Redesigning a minibinder against the transcriptional regulator MntR

The target was MntR from the PVC group of bacteria, possibly one domain of the protein: MGGKRQLSASLEDYLEAIYVIIQDKDVARPKDVAQHLDVAASSVTNALQGLVKRGLVNHAPYDSIALTERGEELAVGVLHRHQVLTRFFTDVLSVDADAAARCACKMEHAVCDVVLNRLVDYAKFVKHSRPAGVRWVEGTGFVADEHLSEGGANA

The starting design was a 90-residue minibinder: NAARRRQLRLLRALARALRRFARRRRRRRGDDFSDDDDDFIFYMFNAYFAVKNEFDDDDDDDEDSEEVRRELRELRRLLFRLYYRSERRR

This is the structural model for those sequences.
């Protein structure tokens, strides 16, 4: 265990869940986390122990869970990666929202910063270059909304 | 430390922009986020992480670093709540 490793995908899911629950309900308890992630109570207990050991969460009064400042930063970092991927899939690739969210949930733990930053920059580029939007058309491929089939009509 | 001073200028500009955004929303009396509001929050958040990542990559730890750290903490506190509200609407 000489070097630091990126937090595991599983522990990132737990951090994100704790953050979301706190934002929604003002307090997170192990039962809430188990329900949110659809996992056994023992799995939550083990994950919390790992997060406490890493200084990312603390136990708080009344069986509640508090995020440390570092824990909150990592949790919101996971949410940020999720949002970048989801918006890229919907706004650039024209993927439906549900499929986009499912793929983003799997990819958010693996995407490196340089790729993430380029996804953001490319999405901005597409938005400015194609303000009416881009869509996928079955049988044709990607088309710009202002790029009509009567492209010669404007002379 | 020129890098830390640049980081401070950027963070303070982001904070000013965010405070201006908050004032305009209060005047409109609307609680709903528009698509332009969602984009503003999203790109503010991208800018926040760009500065944070640059700060974390540099090992220098001086008094400018403490000021950058404090500004990052304050901006995070303001932005994360707004970002989560914007995310939920989508």

The site was a helical surface of the target, with V76, G77, L79, H80 and V84 near its middle. Around them lay the acidic E69, E72 and E73, the basic R87 and K127, and a patch containing Y19, V20 and Q23. The binder met it with its second and third helices. All structures and outcomes here were computed, and none came from an assay.

Trial 1 made the binder changes D39→E, Y48→W and E87→D. D39 had formed salt bridges with target R87 and K127, Y48 had grazed target E73, and E87 had grazed target H82 and Q83. Predicted binding was essentially unchanged, and the starting design remained the running best. E39 kept only the K127 bridge, while the other new residues stayed peripheral, which may explain the tolerance.

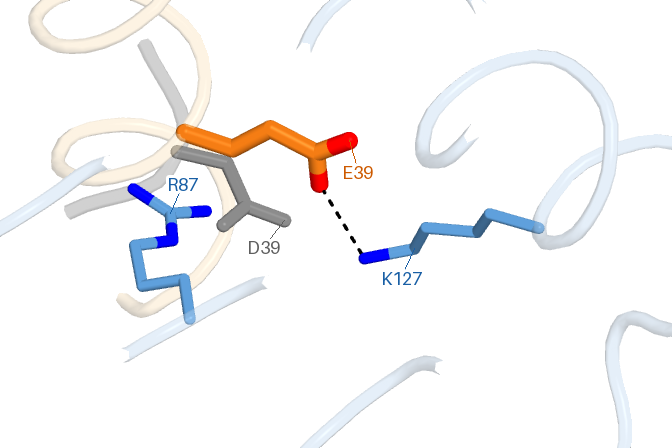
D39→E beside target R87 and K127, with the old side chain gray, the new one orange and target residues blue. In every panel, a dashed line is a polar contact in that particular model; the discussion ignores those that don't recur across predictions.

Trial 2 combined Y48→K, F49→Y and R73→T. Y48 was marginal, but F49 had rested on target V76, G77 and H80, and R73 had paired with target E69. The variant came out behind in the prediction, with no reliable placement on the target. A hydroxyl crowding the surface near G77, or the missing charge pair, could have been responsible.

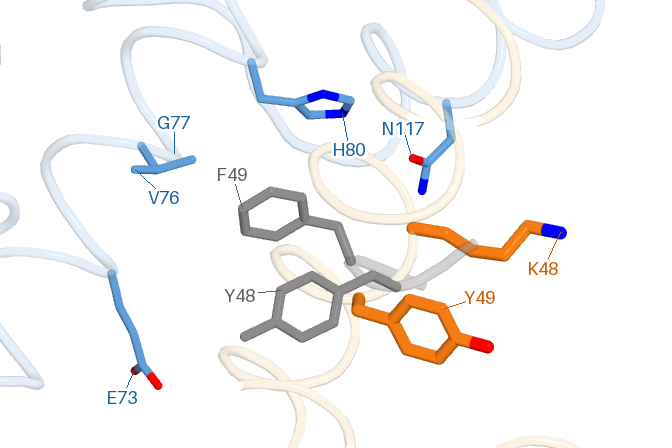
F49→Y and Y48→K, laid onto the earlier design's pose, with target E73, V76, G77, H80 and N117.

Trial 3 introduced F42→Y, N53→Y, R76→E and E87→D. F42 had lain against target Q83, V84 and R87, and R76 had bridged to target E69, E72 and E73. N53 had brushed target D113, and E87 was peripheral. The set was predicted to weaken binding and gave no dependable pose. Placing a glutamate opposite the acidic cluster was a plausible cause, though it was not tested alone.

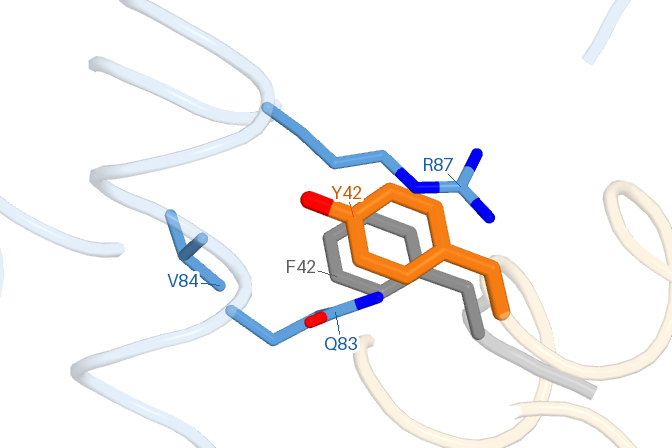
F42→Y with target Q83, V84 and R87.

Trial 4 tried F42→Q, R81→L and E87→T. Of the old residues, only F42 had made substantial contact, with R81 just reaching target Y19. This design fell behind in the prediction, and its position was uncertain. Glutamine probably could not replace an aromatic ring against target V84.

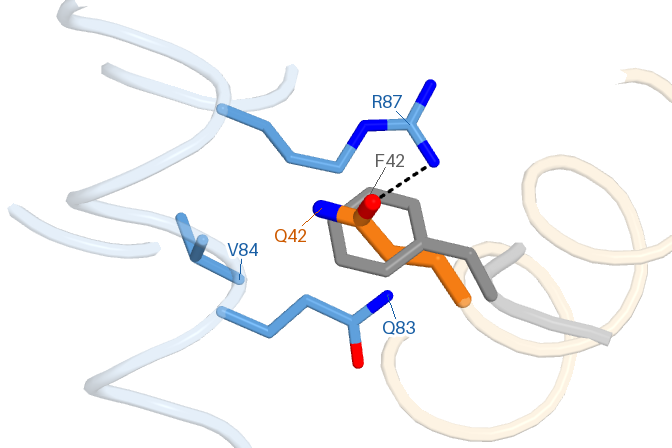
F42→Q with target Q83, V84 and R87.

In trial 5, F49→Y came with R73→H and R76→N, altering the ring over target G77 and the arginines facing the glutamates. Weaker binding was predicted, without a trustworthy pose. The loss of positive charge offered one explanation and the added hydroxyl another.

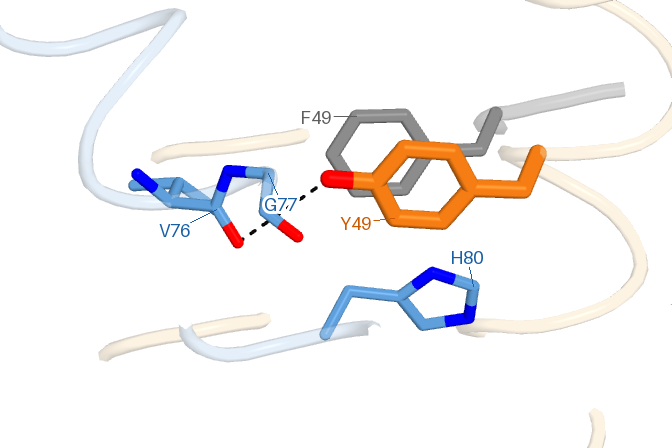
F49→Y with target V76, G77 and H80.

Trial 6 changed only N53→R, on the second helix where asparagine had skimmed target D113. The prediction was about level, so the running best stayed. R53 reached toward target D113 and N117 but engaged neither firmly, apparently adding little.

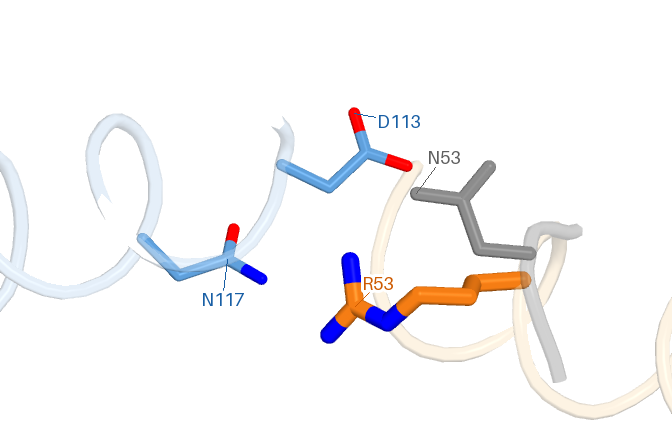
N53→R with target D113 and N117.

Trial 7 made D39→Q, F49→H, K52→N and R76→N. D39 and R76 had held their salt bridges, F49 had covered target G77, and K52 had paired with target E73. The changes were predicted to weaken binding, and no clear pose emerged. Neutralizing those charges while making the central ring more polar probably removed too much support.

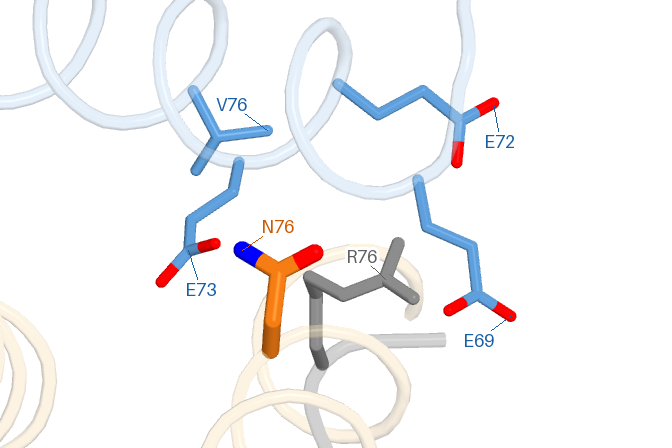
R76→N with target E69, E72, E73 and V76.

Trial 8 combined F45→M, V51→L, N53→R and S65→A. F45 had packed against target V76 and H80, N53 was marginal, and V51 and S65 had no lasting target contact. The design came out far ahead in the prediction and became the running best. M45 kept the same partners, while R53 now formed a salt bridge with target D113 and a hydrogen bond with N117. Binder F42 also gained target H80, and Y48 engaged target E73. Since N53→R alone had done little, the other changes were evidently needed. Flexible methionine may have let the helix settle, or leucine and alanine may have steadied the fold.

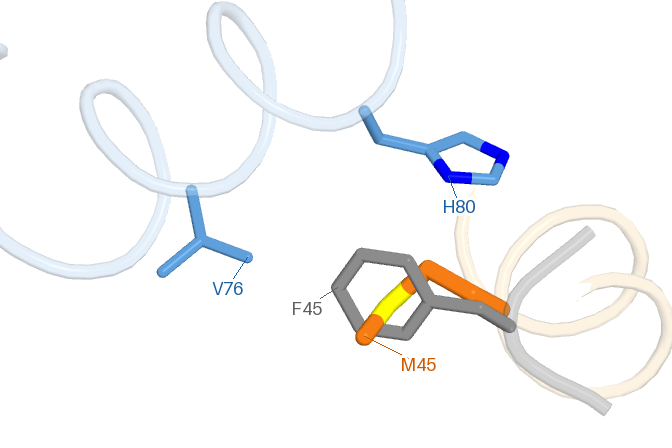
F45→M with target V76 and H80.

Trial 9 made the single change Y83→F on the third helix, where the tyrosine now leaned on target V76. It was predicted to strengthen binding and was carried forward. F83 packed against target V76, L79 and H80, although binder M45 lost V76. Removing the hydroxyl probably let the ring sit more comfortably on this largely nonpolar patch.

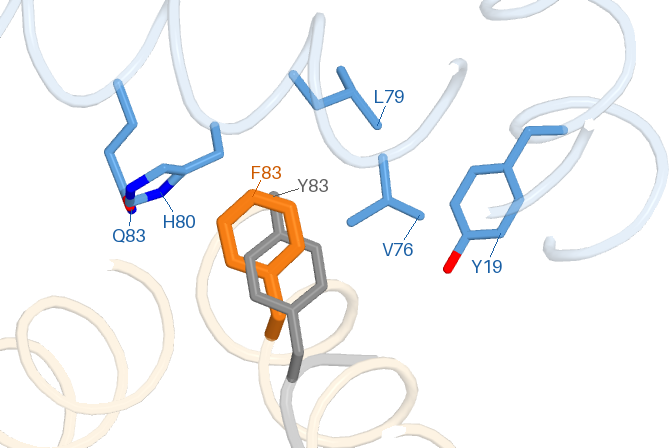
Y83→F with target Y19, V76, L79, H80 and Q83.

Trial 10 tested F49→V, K52→I, R73→K and R88→H. F49 had spanned target E73, V76, G77 and H80, and K52 had lain against E73. R73 had bridged to target E69, and R88 had grazed target D24. Predicted binding weakened greatly. V49 retained only H80, I52 and K73 hardly reached their partners, and H88 made no steady contact. Valine was probably too small to cover the surface at G77, and lysine did not reproduce arginine's salt bridge.

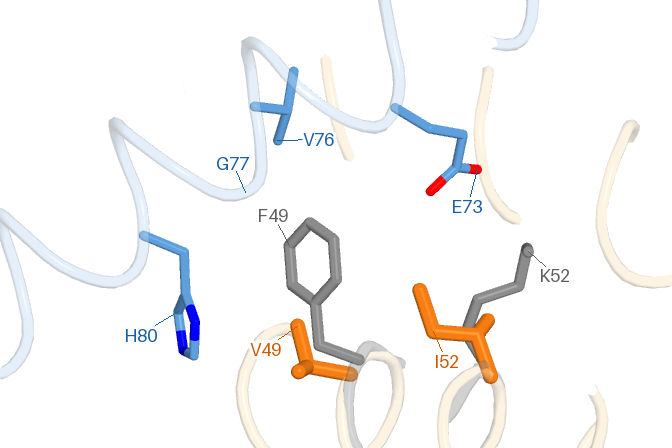
F49→V and K52→I with target E73, V76, G77 and H80.

Trial 11 brought R29→P, Y43→D and Y84→L. R29 sat in a loop without lasting target contact, and Y43 had packed on target V120 and K124. Y84 had touched target Y19 and Q23 and hydrogen-bonded to D24. The variant came out ahead in the prediction and took over as the running best. L84 nestled against target Y19, V20 and Q23, and binder K52 regained its bridge to target E73. Neither P29 nor D43 held a contact. Leucine may have suited the V20 patch better, but its share could not be separated from the others.

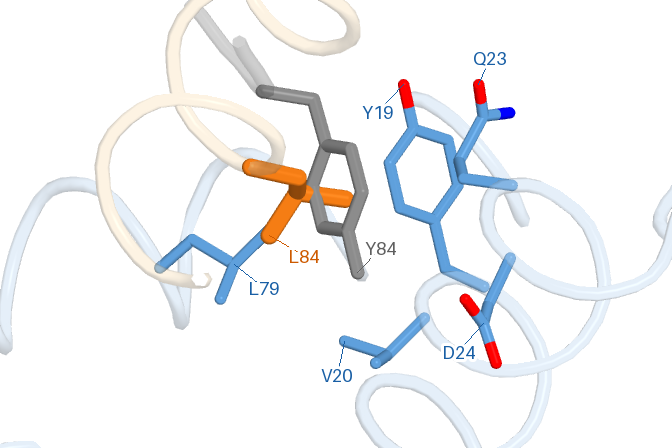
Y84→L with target Y19, V20, Q23, D24 and L79.

Trial 12 made only N46→R, replacing an asparagine that had hydrogen-bonded to target H80 and packed on V120. This was predicted to weaken binding. R46 instead touched target N117 and bridged to D121, close to the like-charged K124. Other salt bridges appeared, but binder D39 lost target R87. The new charge pairs apparently did not repay the loss of a short, well-placed hydrogen bond.

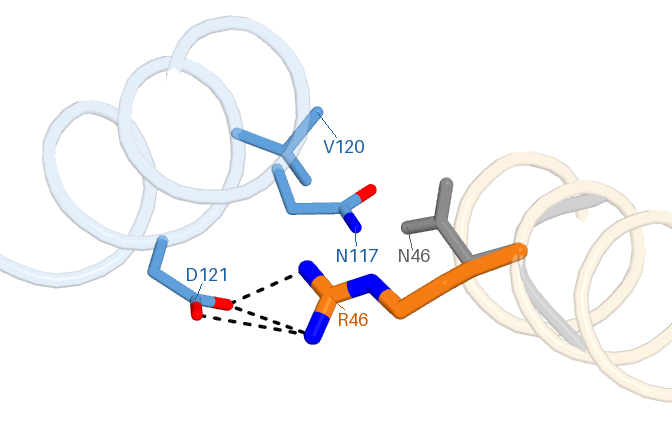
N46→R, with the old binder laid onto the new pose, beside target N117, V120 and D121.

Trial 13 altered the third helix with R76→H, F80→M, F83→H and L84→I. R76 had bridged to target E72 and E73, while the other residues together had covered target Y19, V20, Q23, V76, L79 and Q83. The design landed far behind in the prediction. H76 and M80 touched only target V76, H83 only L79, and I84 only Q23. Thinner packing and lost charge pairs probably both contributed.

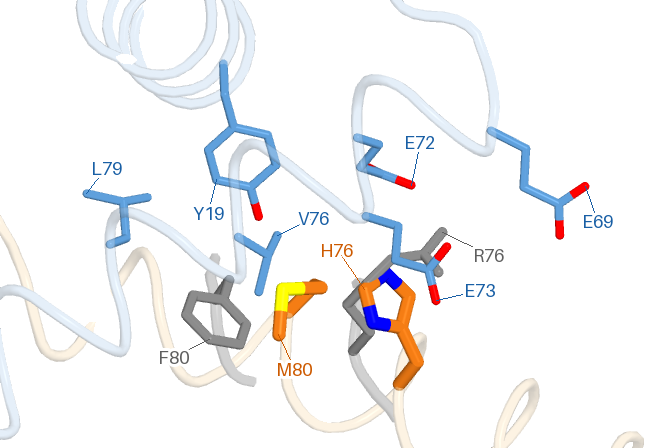
R76→H and F80→M with target Y19, E69, E72, E73, V76 and L79.

Trial 14 applied D38→E, R77→L and L84→F. D38 had grazed target R87, R77 had bridged to target E72, and L84 had occupied the V20 patch. The prediction put this variant behind. E38 gained a backbone hydrogen bond with R87 and F84 added target L79, but L77 could not keep the salt bridge, and binder F80 lost target Y19. The missing charge may have mattered, or the larger ring may have displaced its neighbor.

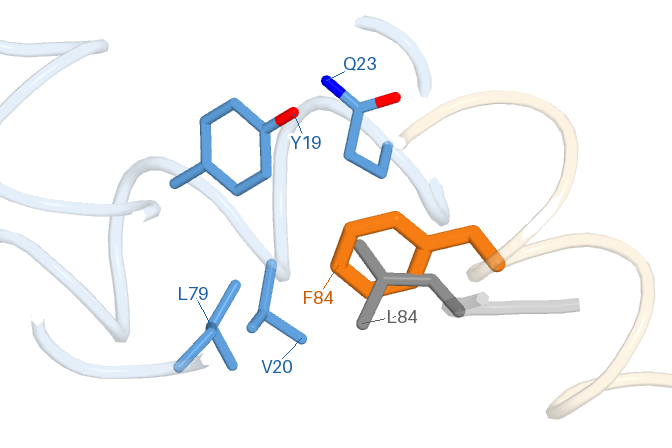
L84→F with target Y19, V20, Q23 and L79.

Trial 15 combined N46→K, R53→P, F80→Y and E87→R. N46 and R53 had hydrogen-bonded to target H80 and N117, respectively, F80 had packed on target Y19, V76 and L79, and E87 was peripheral. Much weaker binding was predicted, and the binder could not be placed reliably. Proline may have distorted the second helix, and lysine, like arginine earlier, may have been too long for position 46.

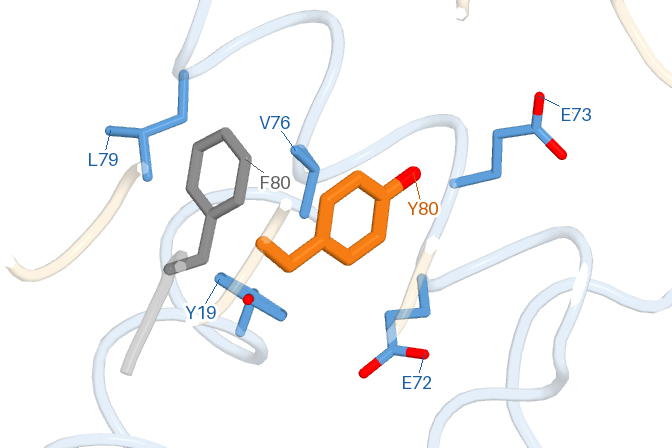
F80→Y with target Y19, E72, E73, V76 and L79.

Trial 16 made F42→L, K52→R and F80→L. The phenylalanines had covered the patches around target V84 and L79, and K52 had paired with target E73. This design trailed far behind in the prediction, with no settled pose. Because arginine preserved the charge, the lost aromatic surface seemed the likelier cause.

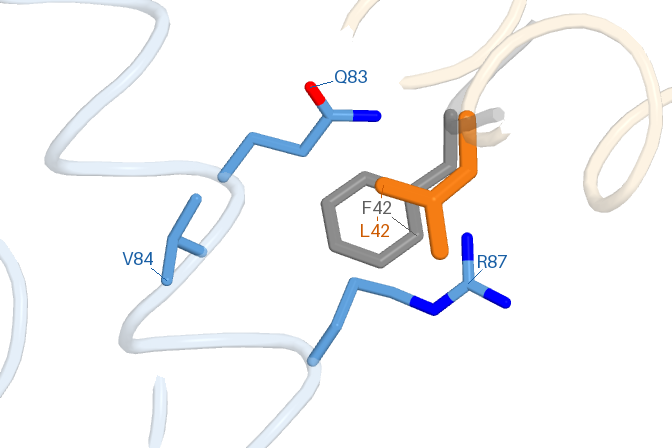
F42→L with target Q83, V84 and R87.

The best design overall was that of trial 11, carrying R29→P, Y43→D, F45→M, V51→L, N53→R, S65→A, Y83→F and Y84→L. It came out far ahead of the start in the prediction, with a confidently modelled interface: NAARRRQLRLLRALARALRRFARRRRRRPGDDFSDDDDDFIFDMMNAYFALKREFDDDDDDDEDAEEVRRELRELRRLLFRLFLRSERRR

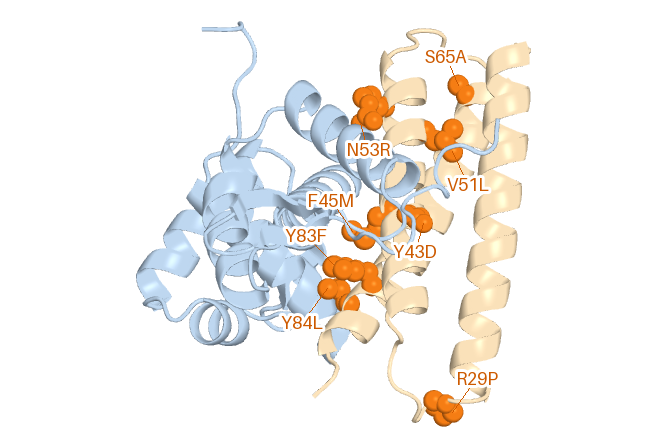
The final complex, with the target pale blue, the binder pale orange and side chains that differ from the start as orange spheres.

Against this target, the predictions favored a nonpolar center on the binder: F42 against target V84, F49 over G77, and F80 and F83 around L79, supported by M45 and L84. At binder position 46 they preferred asparagine, hydrogen-bonded to target H80, over a long basic side chain. Around this center they favored binder K52, R73, R76 and R77 facing target E69, E72 and E73. In the best design, binder D39 also paired with target R87, R53 with N117, and R88 with D24.

The predictions argued against shrinking the rings at binder positions 42, 49 and 80, making the central rings more polar, or removing positive charge opposite the glutamates. Only the preferences for F83 over tyrosine and N46 over arginine were isolated by single changes, so the rest remained inferences from changes made together.